# Replacements in an antibody Fv against CT2262

The target is UPF0102 protein CT2262 from Chlorobaculum tepidum.

Target sequence: MNAPQWLGAEGEKIAARHLAAKGYRIVARNYRFHRNEIDIIAFDGEALCFIEVKTRASLGKGHPAESVTRSKQKEIARAAAGYLASLDDPWITCRFDVIAVLALSIDERSIRKYEIEHIKAAFMVGDKG

Starting Fv, numbered sequentially along each chain: VH: QVQLQQSGPRLVRPSQTLSLTCAISGDSSDDYVTIYSWIRQSPSRGLEWLGRTILEDPDNNKYAVSVESRITVNPDTSRNQFTLQLNSVTPEDTALYYCARTEFYVGSGSEFQYWGQGTLVTVSS VL: QSALTQPASVSGSPGQSITISCTGTSSDIGRYGYVHWYQQHPDKAPKVLLYEVSKRPSGVSSRFSGSKSGNTASLTISGLQAEDQADYHCQSLTSGRKRVFGGGTKLTVL

All structures and binding outcomes here are computed predictions, not measurements.

## Trial 1: heavy D30→E/Y105→S/V106→I

Heavy D30 in CDR-H1 forms a salt bridge with target R78. In CDR-H3, Y105 rests against target K128, and V106 sits among target A80, A81, L84, C94, F96 and V125. If these replacements are introduced, the predicted verdict is impaired binding.

Heavy E30 and S105 only graze the target, and I106 loses target C94. Lost charge pairing and packing probably both matter. The starting Fv remains the parent sequence.

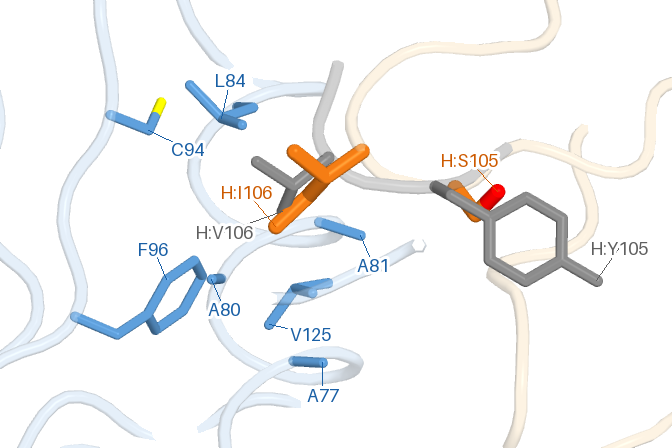
Heavy V106→I/Y105→S near target A81, L84, C94 and F96, with old side chains gray, new ones orange and target residues blue. Dashes in these pictures mark polar contacts in a single prediction; a bond that most other predictions lack is treated as absent in the text.

## Trial 2: heavy V106→Y, light S95→K/R97→F

Heavy V106 occupies the hydrophobic patch. In CDR-L3, S95 brushes target D88, while R97 hydrogen-bonds to the target L84 backbone and contacts A85 and P90. Modelled in complex, the variant seems about equal to the parent sequence, which stays.

Heavy Y106 loses target A80, A81 and L84 but bonds to the V125 backbone. Light F97 trades target L84 for W91 and D88, and light K95 stays peripheral. Gains and losses may cancel.

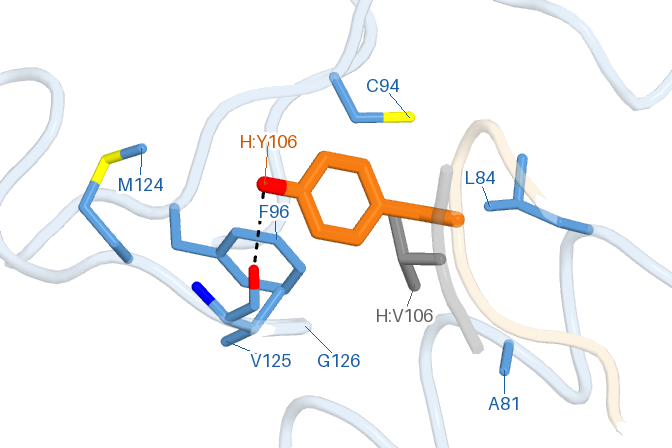
Heavy V106→Y with target L84, C94, F96 and V125.

## Trial 3: heavy I54→V, light Y32→I/Y34→W

Heavy I54 in CDR-H2 skims target F33 and A85. In CDR-L1, Y32 contacts target W91, and Y34 has no stable partner. The predicted outcome is essentially unchanged affinity, and nothing is kept.

Heavy V54 meets target F33, and both new light residues touch target W91. Heavy D31 loses target K74, however, perhaps offsetting the added packing.

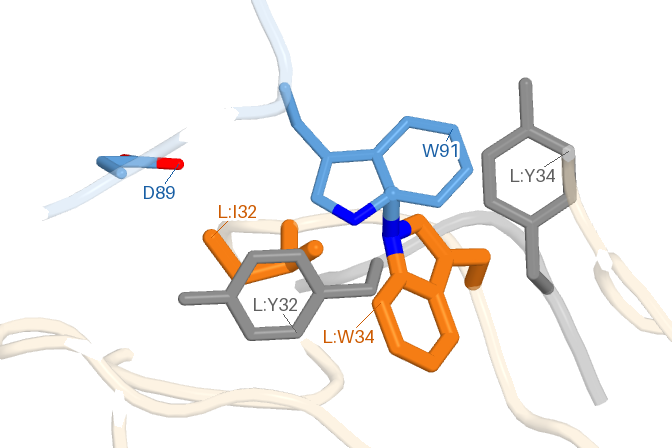
Light Y32→I/Y34→W with target D89 and W91.

## Trial 4: heavy F104→Y

Heavy F104 in CDR-H3 lies against the target helix at A81, L84 and A85. The computed effect of tyrosine on binding is neutral, so the parent sequence stands.

Heavy Y104 covers the same residues, suggesting that the ring does the work and the hydroxyl is tolerated.

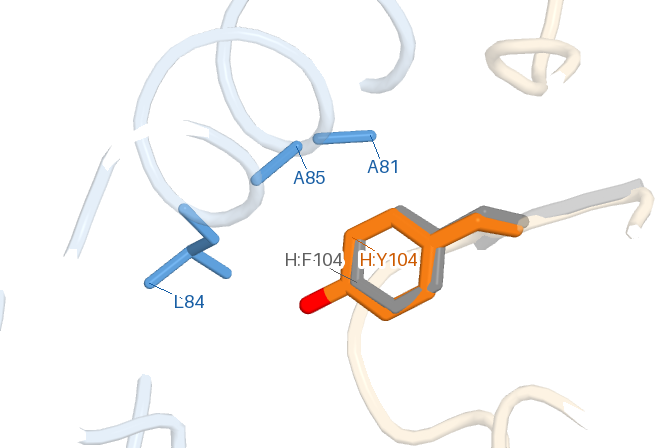
Heavy F104→Y with target A81, L84 and A85.

## Trial 5: heavy Y105→S, light R97→Y

Heavy Y105 contacts target K128, and light R97 engages target L84, A85 and P90. There is reason to expect that this pair makes binding neither stronger nor weaker, and it is not kept.

Heavy S105 makes only glancing contact, and light Y97 retains just target P90. New backbone hydrogen bonds from heavy S29 and D30 to target R78 may compensate.

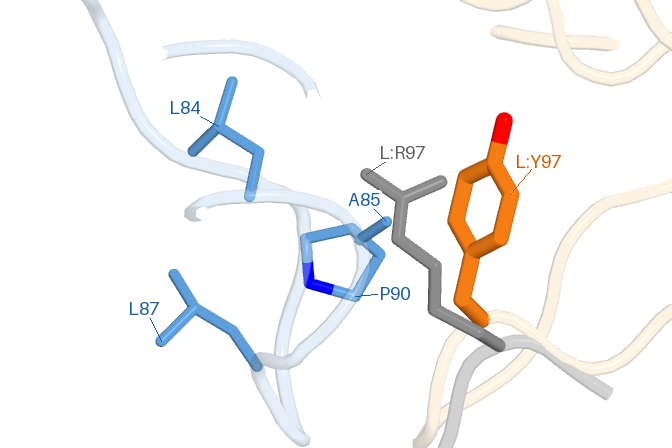
Light R97→Y with target L84, A85, L87 and P90.

## Trial 6: heavy D31→E/F104→M

Heavy D31 in CDR-H1 pairs with target K74, while heavy F104 covers the helix. With both replaced, the predicted verdict is impairment, and the parent sequence stays.

Heavy E31 preserves the salt bridge, but M104 loses target A81. Flexible methionine may cover the helix less well than a ring, though its effect is not isolated.

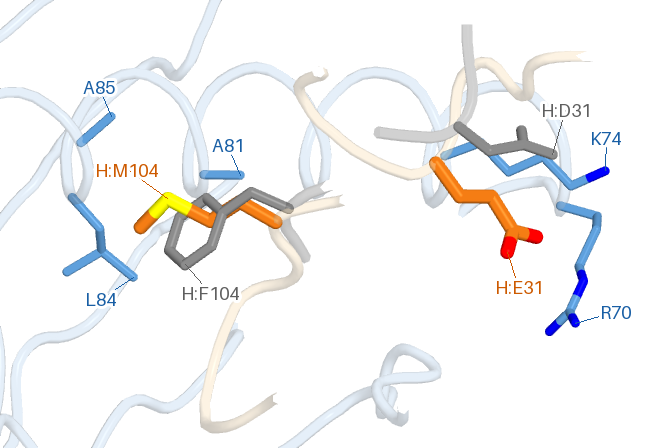
Heavy F104→M/D31→E with target K74, A81, L84 and A85.

## Trial 7: heavy Y105→D/Q113→E

In CDR-H3, Y105 leans on target K128 and Q113 just reaches it. The modelled variant appears to be a weaker binder and is dropped.

Neither acid forms a salt bridge with that lysine: heavy D105 grazes it, and E113 has no lasting contact. Opposite charge nearby seems insufficient to replace the ring's packing.

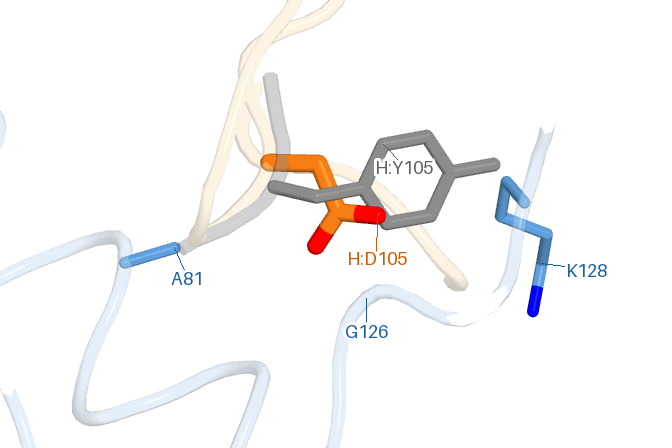
Heavy Y105→D with target A81, G126 and K128.

## Trial 8: heavy D30→S/N60→D/F104→H

Heavy D30 pairs with target R78, N60 in CDR-H2 touches target S86, and heavy F104 spans target A81, L84 and A85. The predicted outcome is a large loss of affinity, leaving the parent sequence in place.

Heavy S30 holds target R78 only through a backbone hydrogen bond, heavy D60 scarcely makes contact, and heavy H104 keeps only target A81. Polar histidine plausibly suits this nonpolar face poorly, but all three replacements may contribute.

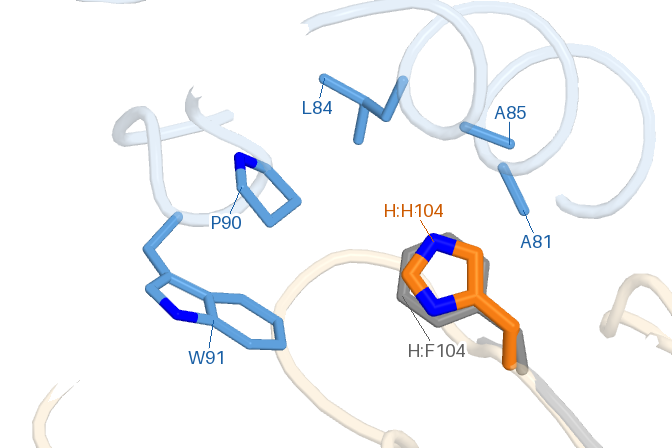
Heavy F104→H with target A81, L84, A85 and W91.

## Trial 9: heavy F104→Y/G107→N/S110→E

Heavy F104 sits on the helix, while its CDR-H3 neighbours G107 and S110 lack steady contacts. The computed effect on binding is favorable, and this variant becomes the parent sequence.

Heavy Y104 preserves the helix contacts, N107 edges toward target I92 and C94, and heavy E110 brushes target P90. Since tyrosine alone is neutral, the gain probably needs one or both of the other replacements, although their faint contacts explain little.

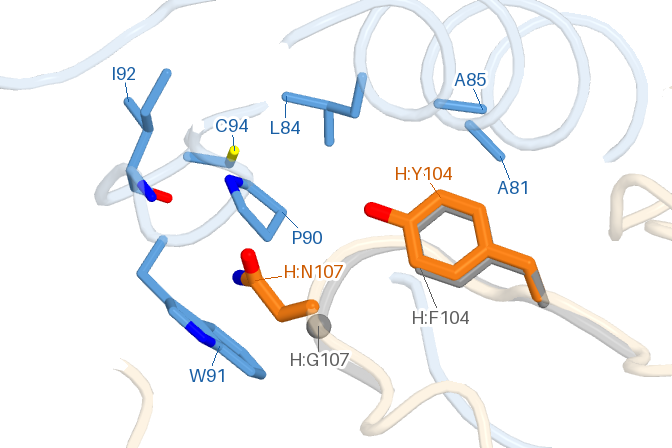
Heavy F104→Y/G107→N with target A81, L84, A85, I92 and C94.

## Trial 10: light Y32→F

In this parent sequence, light Y32 rests on target P90. Removing its hydroxyl is expected to leave binding about the same, and tyrosine stays.

Light F32 contacts target D89 and P90, so the hydroxyl appears dispensable.

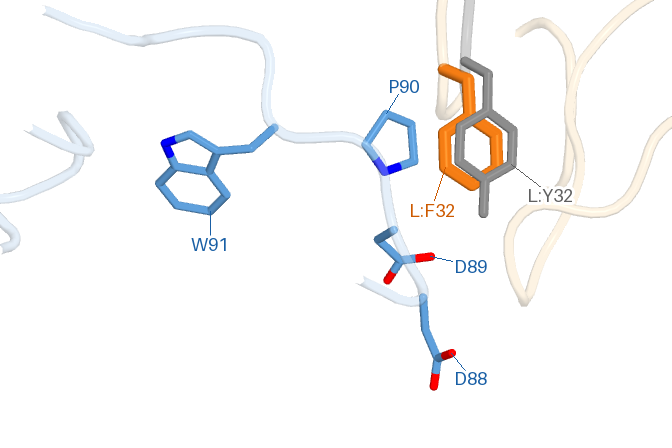
Light Y32→F with target D88, D89, P90 and W91.

## Trial 11: heavy N60→Q/N107→W, light Y51→N

Heavy N60 contacts target S86, heavy N107 skims target I92 and C94, and light framework Y51 has no stable target contact. If all three are replaced, binding is predicted to be impaired, so none is adopted.

Heavy Q60 keeps target S86, heavy W107 makes only marginal contact despite its bulk, and light N51 remains unengaged. Packing lost elsewhere, at target F33, K74 and G126, may explain the decline.

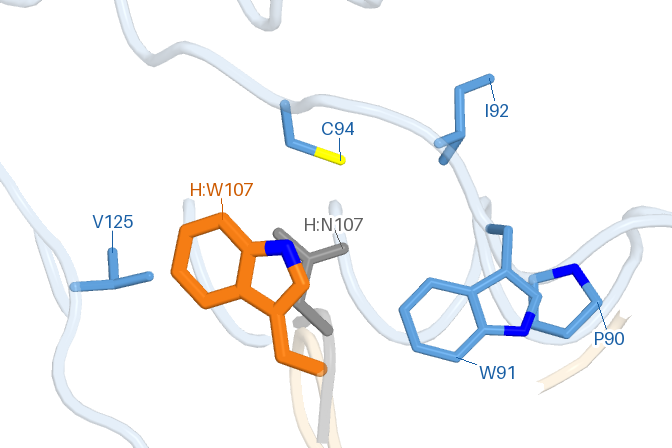
Heavy N107→W with target W91, I92, C94 and V125.

## Trial 12: heavy I35→F

Heavy I35 in CDR-H1 makes no steady target contact. Modelled in complex, the phenylalanine variant seems a slightly stronger binder and becomes the parent sequence.

Heavy F35 reaches target A85, whose backbone now bonds to heavy N60 instead of heavy R52. The larger side chain probably extends nonpolar coverage of the helix.

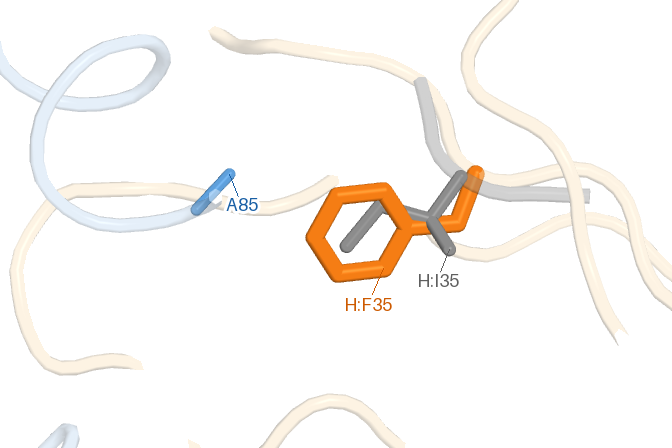
Heavy I35→F with target A85.

## Trial 13: heavy E56→D/Y105→D, light Y32→K

Heavy E56 in CDR-H2 lies against target F33, H34 and R78, forming a salt bridge with the arginine. Heavy Y105 contacts target D127 and K128, and light Y32 engages target P90 and W91. The predicted outcome is a slight loss of affinity, and the set is dropped.

The binder shifts on the target. Heavy D56 keeps only the salt bridge, while heavy D105 and light K32 hardly make contact. Reduced packing at any of these sites could be responsible.

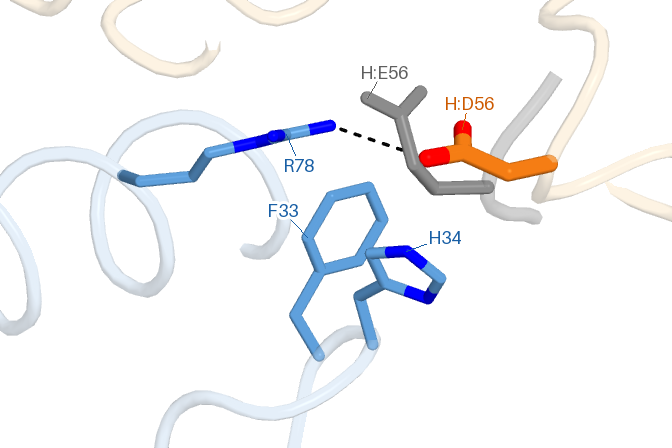
Heavy E56→D with target F33, H34 and R78.

## Trial 14: heavy Y36→L/F112→L

Neither heavy Y36 in CDR-H1 nor F112 in CDR-H3 steadily touches the target. The predicted effect on binding is favorable, and both leucines enter the parent sequence.

Neither leucine makes steady contact, but heavy N107 settles against target C94, light L93 meets target P90, and the heavy Y32 backbone bonds to target R78. Smaller supporting residues may let the loops reseat; direct contacts do not explain the gain.

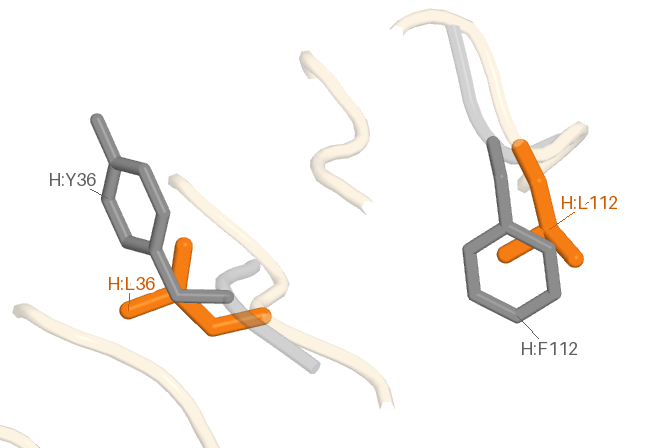
Heavy Y36→L/F112→L, with no target residue close enough to draw.

## Trial 15: heavy E56→W

Heavy E56 contacts target F33 and H34 and pairs with R78. There is reason to expect that tryptophan makes binding weaker, so glutamate stays.

Heavy W56 retains only target H34. The neutral ring cannot form the salt bridge, and losing it along with the packing is the likely cost.

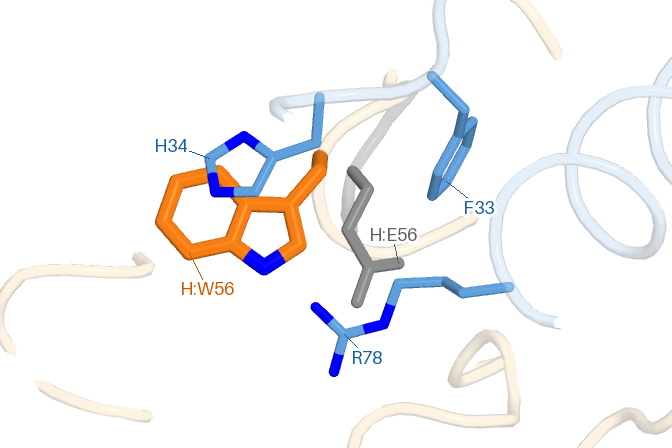
Heavy E56→W with target F33, H34 and R78.

## Resulting design

The best design carries heavy I35→F/Y36→L/F104→Y/G107→N/S110→E/F112→L. It is predicted to bind far better than the start, with a confidently modelled interface.

Final sequence: VH: QVQLQQSGPRLVRPSQTLSLTCAISGDSSDDYVTFLSWIRQSPSRGLEWLGRTILEDPDNNKYAVSVESRITVNPDTSRNQFTLQLNSVTPEDTALYYCARTEYYVNSGEELQYWGQGTLVTVSS VL: QSALTQPASVSGSPGQSITISCTGTSSDIGRYGYVHWYQQHPDKAPKVLLYEVSKRPSGVSSRFSGSKSGNTASLTISGLQAEDQADYHCQSLTSGRKRVFGGGTKLTVL

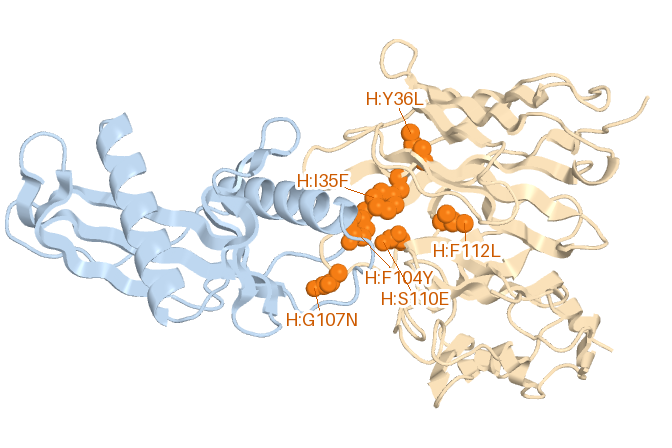
The final complex, with the target pale blue, the binder pale orange and replaced side chains as orange spheres.

## What this target wants from a binder

The predictions favor nonpolar coverage of the target helix around A81, L84 and A85, using phenylalanine or tyrosine at heavy 104 and phenylalanine at heavy 35. Compact heavy V106 extends that coverage to target C94 and F96, with heavy N107 bonding to the target I92 backbone.

Around this core, the models favor complementary charges: heavy D30 and E56 at target R78, heavy K62 at target D88, and light R31 at target D89. Glutamate at heavy 56 appears to supply both charge and reach. Light Y32, Y34 and R97 cover the target loop around P90 and W91 and tolerate some hydrophobic substitutes. Behind the interface, leucines at heavy 36 and 112 are favored as a pair.

The predictions argue most directly against tryptophan at heavy 56. With less certainty, because they appear only alongside other replacements, methionine or histidine at heavy 104, aspartate at heavy 105, tryptophan at heavy 107 and loss of heavy D30 are also disfavored.